Student: What is the target, and how does the starting nanobody sit on it? Here are the sequences.

Target: MHEFSICQALITQVEQIAISHGALKVQSVKLRIGSLSGVELPLLEHAYPFASAGTLVEGSTLEIERAPLKVNCEACGLESEVKANLLTCRMCGSCLIRVVSGEELTLMSVELITT

Starting nanobody: QVQLVESGGGLVQAGGSLRLSCAASGLTFSNAAMAWFRRAPGKEREFVAAIRWSDGITYYADSVKGRFTISRDHAKNTVSLQMNSLRPEDTAVYYCAASALALSSWYDSDYGYIYWGQGTRVTVSA

Predicted structure:
């Protein structure tokens, strides 16, 4: 499963950070994820506890911050937030748009238990 | 399986230029951060430059700002480091590295990266 592989790589990345800071455990992991990232959030959340089992990350909270889908209109120059199923400028209706956010898959923060 | 392969190292005179290349394969996350680190003889590995694959935002160590340029090529799946105005202290083995997810911090720390190339040697003669 694509989301399980993402979780496995995420856990490896988080463990490296935790070990480098002398952490005993990871308390929480915060991600920023856009609707165009190609990640199914329910599948990611389901996979997380299985991928983290037996690691320093086991039992941690996975927090997900959603990134808005924003486009820049090449016809009128304005930026607007749009829906993934309606990629047109909210101001003028043009389909000549450039995606400027919504593709994020970012590790934002890691909360550590050091004592 | 993620693989990173560096190329373009060699011998160059001070003031000269070199271009390093890192071919990436098996990366499944378009948001990865990619970076160059270097290790000079007898020294710790240090950060050189990083680029966020998706949007091309770049970061540089102070010691290389204005001389080095990191860039990406989506078609070739490569990251490059253009090194200009080279100095003898730039002599090192240069390593390509990648993270799993994009990083909001830790971009300049080796523990933020989980995939590493074998390194390519750069020697800058006086």
């Amino acid at each position: 499963m694509h989301e399980f592989s993402i979780c496995q790589a995420l856990i490896t990345q988080v463990e490296q950070i935790a070990i480098s800071h002398g952490a005993l455990k990871v308390q929480s992991v915060k991600l920023r994820i856009g609707s165009l990232s190609g990640v199914e959030l329910p599948l990611l959340e389901h996979a997380y506890p299985f991928a983290s089992a037996g690691t320093l990350v086991e039992g941690s909270t996975l927090e997900i911050e959603r990134a808005p889908l924003k486009v820049n209109c090449e016809a009128c120059g304005l930026e607007s937030e749009v829906k993934a199923n309606l990629l047109t400028c909210r101001m003028c209706g043009s389909c000549l748009i450039r995606v400027v956010s919504g593709e994020e898959l970012t590790l934002m923060s890691v909360e550590l238990i050091t004592t | 399986q993620v693989q990173l392969v560096e190329s373009g190292g060699g011998l160059v005179q001070a003031g000269g230029s070199l271009r390093l290349s890192c071919a990436a394969s098996g990366l499944t996350f378009s948001n990865a951060a990619m970076a160059w680190f270097r290790r000079a003889p007898g020294k710790e590995r240090e950060f050189v430059a990083a680029i966020r694959w998706s949007d091309g935002i770049t970061y540089y160590a102070d010691s290389v700002k204005g001389r080095f340029t990191i860039s990406r090529d989506h078609a070739k799946n490569t990251v490059s480091l253009q090194m200009n105005s080279l100095r003898p202290e730039d002599t090192a083995v240069y390593y390509c590295a990648a993270s799993a997810l994009a990083l909001s911090s830790w971009y300049d720390s080796d523990y933020g990266y989980i995939y590493w190339g074998q390194g390519t040697r750069v020697t800058v003669s006086a």

Tutor: The target is the hydrogenase maturation factor HypA from Nitrosospira multiformis. Every structure here, and every gain, loss or lack of change, is computed rather than measured. Numbering is sequential along each chain, without an antibody scheme.

The binder's CDR3 loop lies between a target helix and a target strand. Binder Leu101 rests against the target's Leu10, Leu31 and Leu105, while binder Ala102 and Ser104 pair their backbones with the strand. Binder Trp106 reaches the target's Ile17 and Val110, and binder Ala100, Tyr111 and Ile114 line the helix from Ala9 to His21.

Student: With that as the template, what does N31K/A100L do?

Tutor: Predicted affinity falls, so the template stays. In CDR1, Lys31 adds a hydrogen bond to the backbone of target Ser37, and in CDR3, Leu100 covers more of the helix. However, binder Asp55 now lies near target Glu104, and repulsion between these acids may offset the gains.

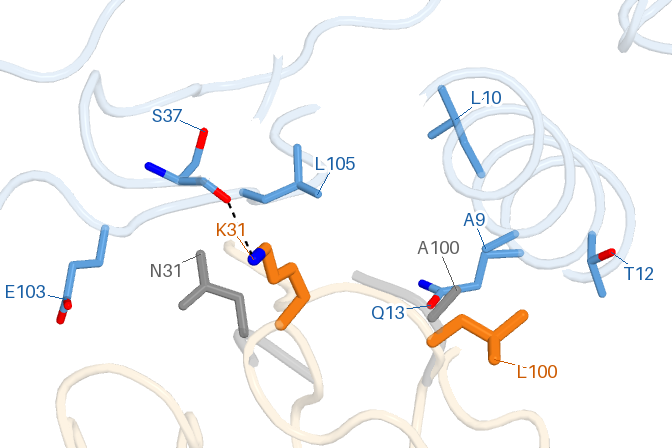
N31K/A100L near target Ala9, Thr12, Gln13, Ser37 and Leu105, with old side chains gray, new ones orange and target residues blue. Each close-up shows one of several predicted models, with close polar atoms joined by dashes; the text counts only contacts that most of the models share.

Student: And N31T/L101F?

Tutor: Predicted binding is improved, and this variant becomes the template. Thr31 touches target Leu105 as asparagine does. Phe101 keeps leucine's partners and adds the target's Ile6, Thr106 and Leu107. The ring probably fills this hydrophobic hollow better, although neither substitution is tested alone.

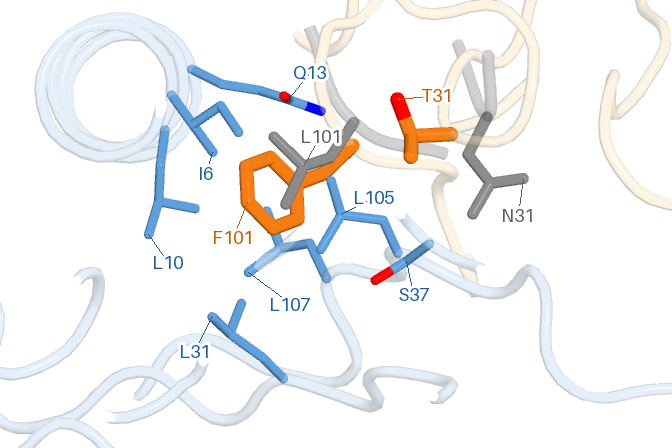
N31T/L101F with target Ile6, Leu10, Leu31, Leu105 and Leu107.

Student: What about S99N/L103M/G112S, all in CDR3?

Tutor: The modelled interaction gets weaker, and the variant is dropped. Met103 gains contact with the target's Ile17 and Leu107, and Asn99 with its Gln13. But Ser112 lacks glycine's backbone hydrogen bond to that glutamine, and binder Phe101 loses the target's Leu31 and Thr106. The added bulk may unsettle the loop.

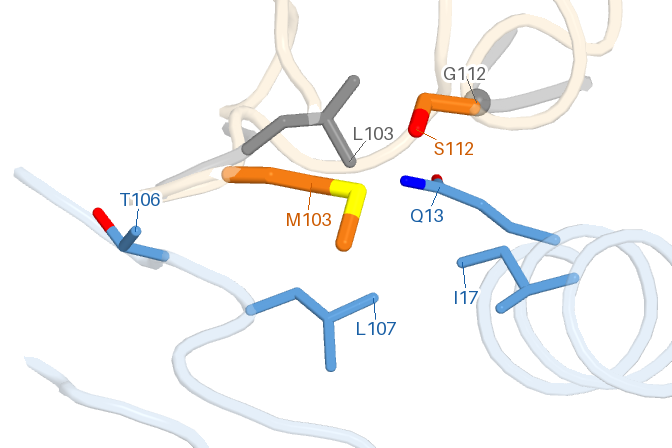
L103M/G112S with target Gln13, Ile17, Thr106 and Leu107.

Student: How does S104A fare?

Tutor: Predicted binding is reduced, so serine stays. Its hydroxyl hydrogen-bonds to the backbone of the target's Leu107 and Met108, whereas alanine bonds only through its own backbone, to Leu107. Binder Phe101 also loses some strand contact. Either loss could matter in this template.

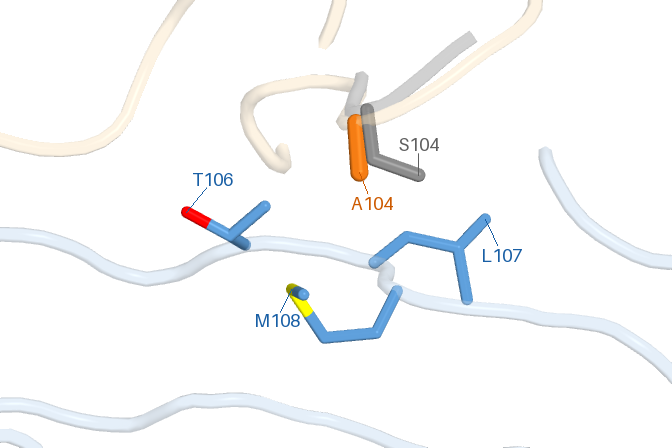
S104A beside target Thr106, Leu107 and Met108.

Student: What happens with S99A/G112L?

Tutor: Predicted affinity falls, and neither substitution is kept. Ala99, like serine, only grazes target Gln13. Leu112 reaches target Ile17, already a partner of binder Trp106, while binder Phe101 loses the target's Leu31 and Thr106. Crowding that displaces the loop is one possible reading.

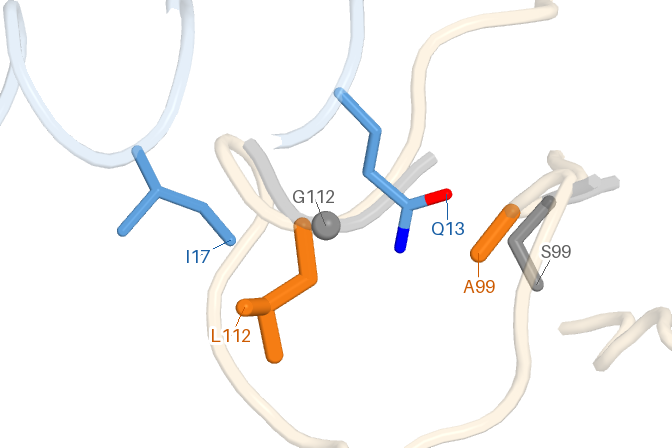
S99A/G112L with target Gln13 and Ile17.

Student: And S104I/Y115G?

Tutor: Predicted affinity rises slightly, giving a new template. Ile104 trades serine's hydrogen bonds for contact with target Thr106, while still touching target Met108. Branched side chains generally suit strands, which may help. At the end of CDR3, Gly115 gives up only a glancing contact with target Ala9. Either substitution could be responsible.

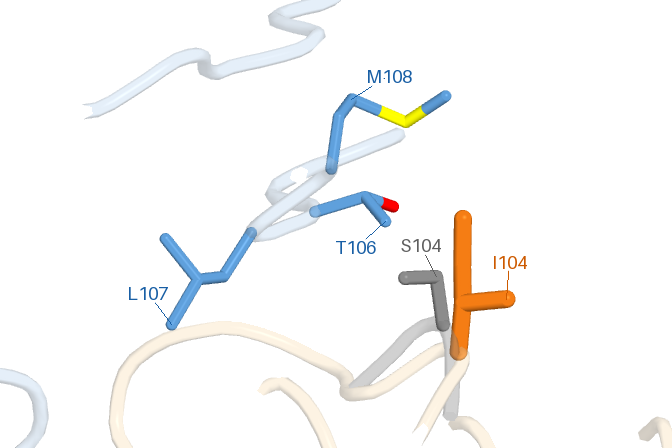
S104I beside target Thr106, Leu107 and Met108.

Student: What does S99A do alone?

Tutor: The modelled interaction gets slightly stronger, and Ala99 joins the template. Both side chains merely brush target Gln13, so the contacts do not explain the gain. It hints that Leu112 is the burden in S99A/G112L, though the templates differ.

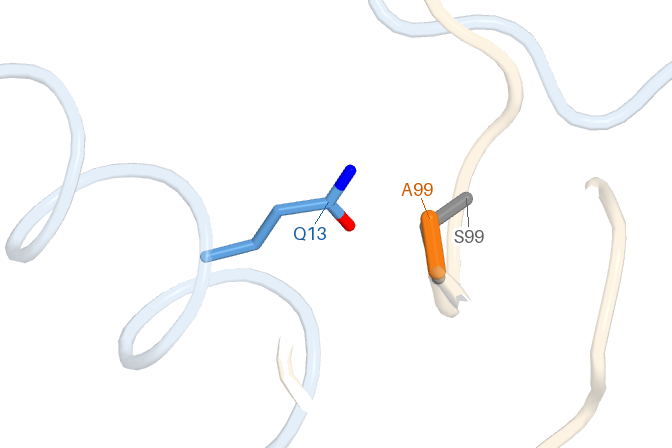
S99A near target Gln13.

Student: What about I104A?

Tutor: Predicted binding is essentially unchanged, and the template keeps isoleucine. Ala104 loses contact with target Thr106 but pairs its backbone with target Leu107, perhaps an even trade. A large side chain appears unnecessary here.

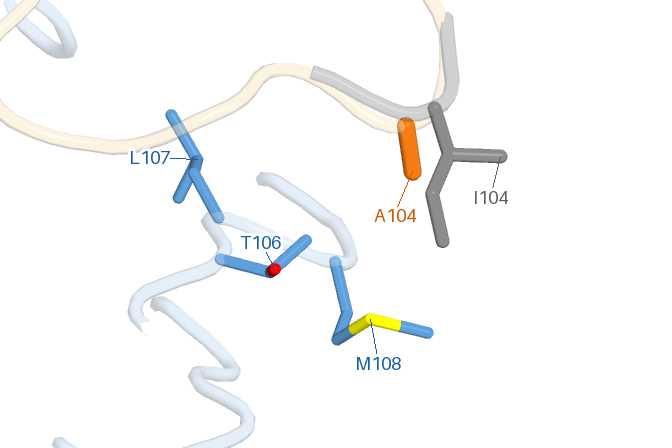
I104A beside target Thr106, Leu107 and Met108.

Student: And F29S/I104H?

Tutor: Predicted affinity stays about level, so the template stands. His104, like alanine, bonds to the backbone of target Leu107 and lies against target Met108. In CDR1, Ser29 gives up phenylalanine's contact with target Ala9. Both positions seem tolerant, unless opposing effects cancel.

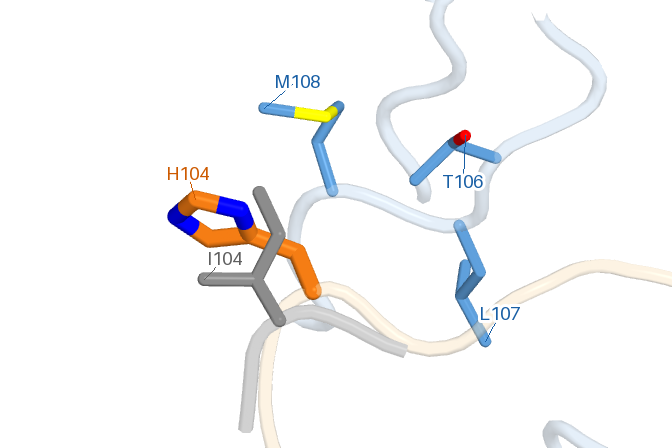
I104H beside target Thr106, Leu107 and Met108.

Student: How does A99S/F101I/W106F fare?

Tutor: Predicted binding is greatly reduced, and the variant is discarded. It has no reliable placement, so its contacts cannot be read. In the template, Phe101 fills the hydrophobic hollow and Trp106 covers the target's Ile17, His21 and Val110. Shrinking both may remove too much nonpolar contact, and Ser99 also undoes a small gain.

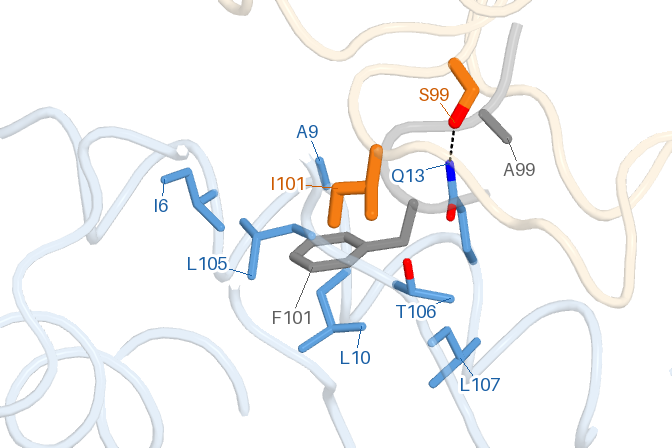
A99S/F101I with target Ile6, Leu10, Gln13, Leu105 and Leu107.

Student: What happens with A102N/I104L?

Tutor: The modelled interaction gets far weaker, leaving the template as it is. The binding arrangement is too uncertain to interpret. The template's Ala102 pairs its backbone with the target's Leu105 and Leu107, and a larger, polar asparagine might disrupt that close approach. The tolerance of binder position 104 points toward Asn102, without isolating it.

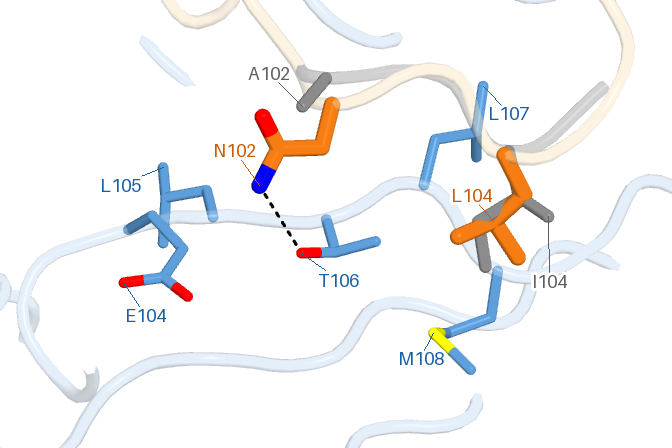
A102N/I104L along target Glu104 to Met108.

Student: And A99H/W106D?

Tutor: Predicted affinity falls sharply, and the pair is rejected. No dependable pose emerges. Aspartate puts a charge where tryptophan meets the target's nonpolar Ile17 and Val110, while histidine adds bulk near target Gln13. Either could plausibly disturb the loop.

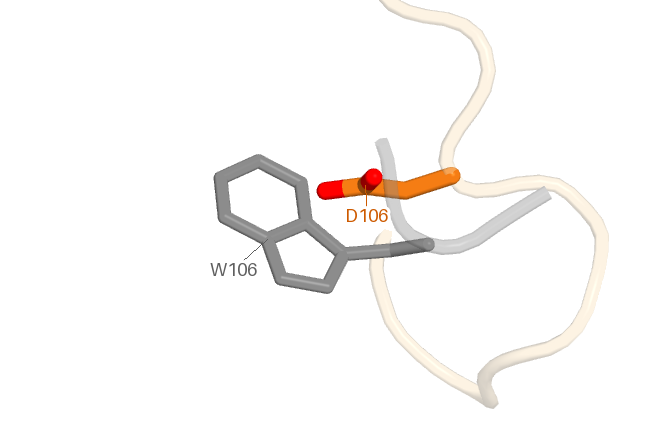
W106D with the old binder laid onto the new pose, and no target residue close enough to draw.

Student: What does G112S do alone?

Tutor: It leaves predicted binding about the same, and glycine stays. Ser112 preserves the backbone hydrogen bond to target Gln13, so serine need not break that bond, despite its loss in S99N/L103M/G112S.

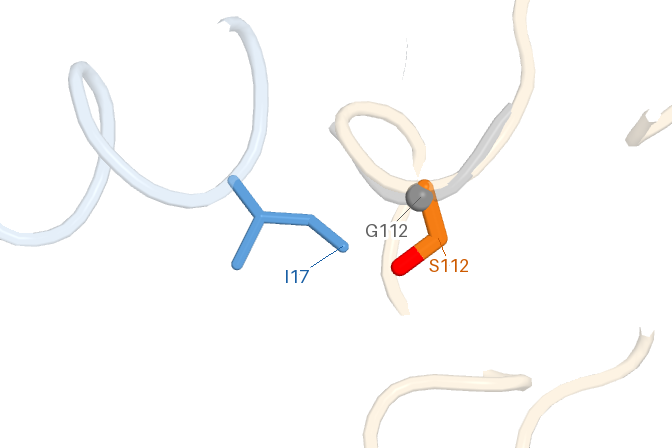
G112S near target Ile17.

Student: What about S30M/A100N/Y111I?

Tutor: There is a large fall in predicted affinity, and nothing is carried forward. Ile111 keeps the backbone bond to target Gln16 but loses tyrosine's contacts with the target's Ile17 and His21. Asn100 keeps alanine's partners, and Met30 in CDR1 gains the target's Val39 and Leu105. Losing the broad ring on the helix is a plausible cause, though binder Phe101 also loses strand contacts.

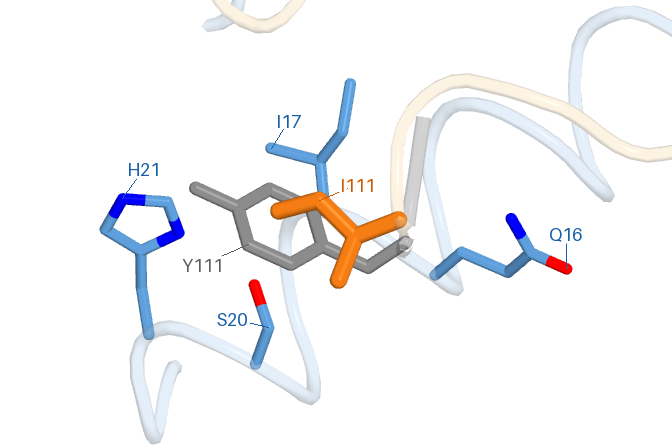
Y111I with target Gln16, Ile17, Ser20 and His21.

Student: And A33Q?

Tutor: The modelled interaction holds roughly steady, so the template is retained. Neither side chain at this CDR1 position makes lasting contact with the target, which probably explains the indifference.

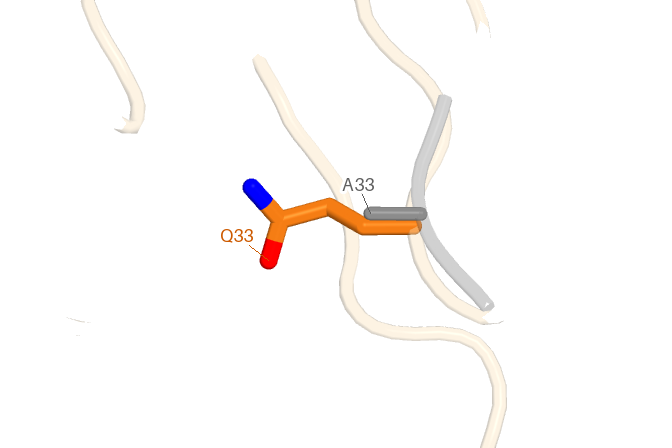
A33Q, with no target residue close enough to draw.

Student: How does I104A/W106G/G112L fare?

Tutor: Predicted binding is slightly improved, and this becomes the template. Gly106 gives up tryptophan's contacts, but Leu112 now covers target Ile17 and keeps the backbone bond to target Gln13. Ala104 pairs with the backbone of target Leu107. Leucine may fit better once tryptophan leaves their shared patch, which would agree with S99A/G112L, but the combined substitutions leave that unproven.

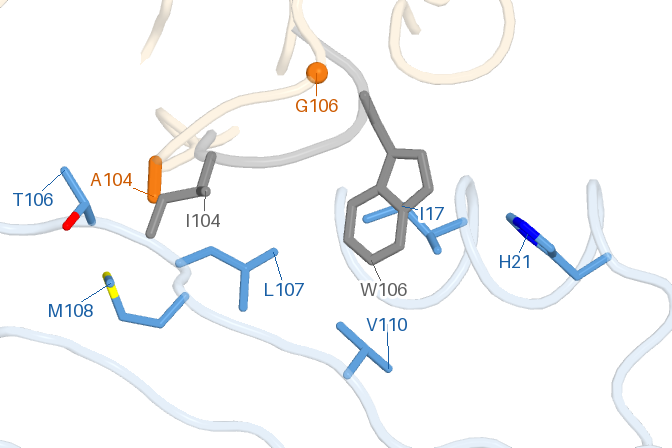
I104A/W106G with target Ile17, His21, Leu107, Met108 and Val110.

Student: What happens with Y111Q/I114H?

Tutor: The modelled interaction gets much weaker, and the variant is set aside. Gln111 retains the backbone bond to target Gln16 but loses the target's Ser20 and His21. His114 touches the target's Ala9 and Thr12, where isoleucine touches Thr12 and Gln16, and the binder shifts. These more polar residues seem to cover the helix poorly. As with Y111I, loss of the ring is a suspect.

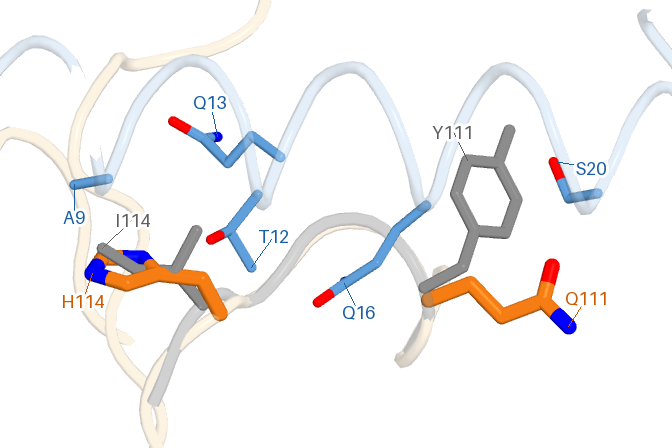
Y111Q/I114H with target Ala9, Thr12, Gln16 and Ser20, the old binder laid onto the new pose.

Student: And T28E/A99S/F101I?

Tutor: Predicted affinity falls steeply, so the template stays. Ile101 remains in the hollow but no longer reaches the target's Ile6 and Leu31. Glu28 in CDR1 and Ser99 only skim the helix, while binder Asp55 again approaches target Glu104. Both variants with Ile101 fare badly, suggesting that the ring's reach matters, although both also carry Ser99 and another substitution.

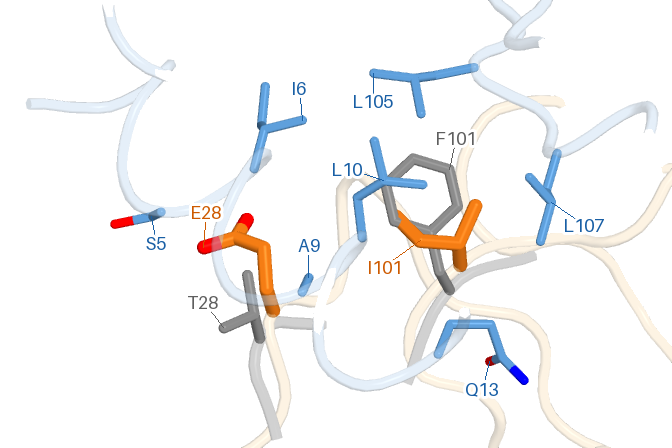
T28E/F101I with target Ser5, Ile6, Ala9, Leu10, Leu105 and Leu107.

Student: Which design is best overall?

Tutor: The template carrying N31T/S99A/L101F/S104A/W106G/G112L/Y115G. Its predicted binding is far better than that of the starting design, and its interface is modelled with confidence.

Final nanobody: QVQLVESGGGLVQAGGSLRLSCAASGLTFSTAAMAWFRRAPGKEREFVAAIRWSDGITYYADSVKGRFTISRDHAKNTVSLQMNSLRPEDTAVYYCAAAAFALASGYDSDYLYIGWGQGTRVTVSA

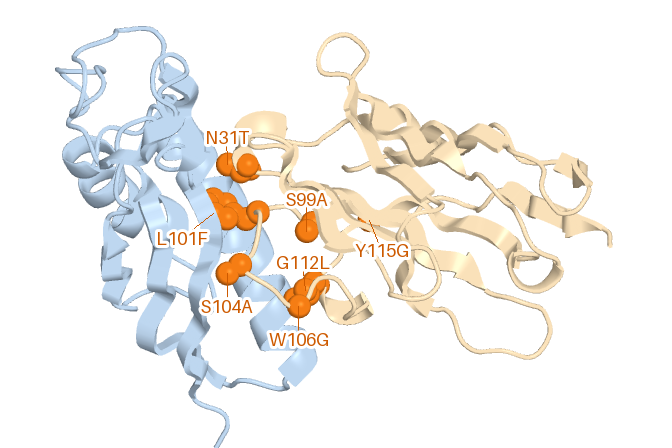
The whole final complex, with the target pale blue, the binder pale orange and side chains that differ from the start as orange spheres.

Student: So what does this target want from a binder?

Tutor: The predictions favor a CDR3 that fills the space between helix and strand while hydrogen-bonding through its backbone to the target's Gln13, Gln16 and Leu107. On the binder, that means a large aromatic Phe101 in the hollow, small alanines at 99, 100 and 102, and aromatic Tyr111 with nonpolar Ile114 along the helix. They also favor hydrophobic cover for target Ile17, from either binder Trp106 or Leu112. Binder position 104 accepts several side chains, depending on the template.

The predictions disfavor variants that shrink binder residue 101, remove the ring at 111, enlarge 100 or 102, put an acid at 106, or bring binder Asp55 near target Glu104. These warnings come from combined substitutions, so each is an inference.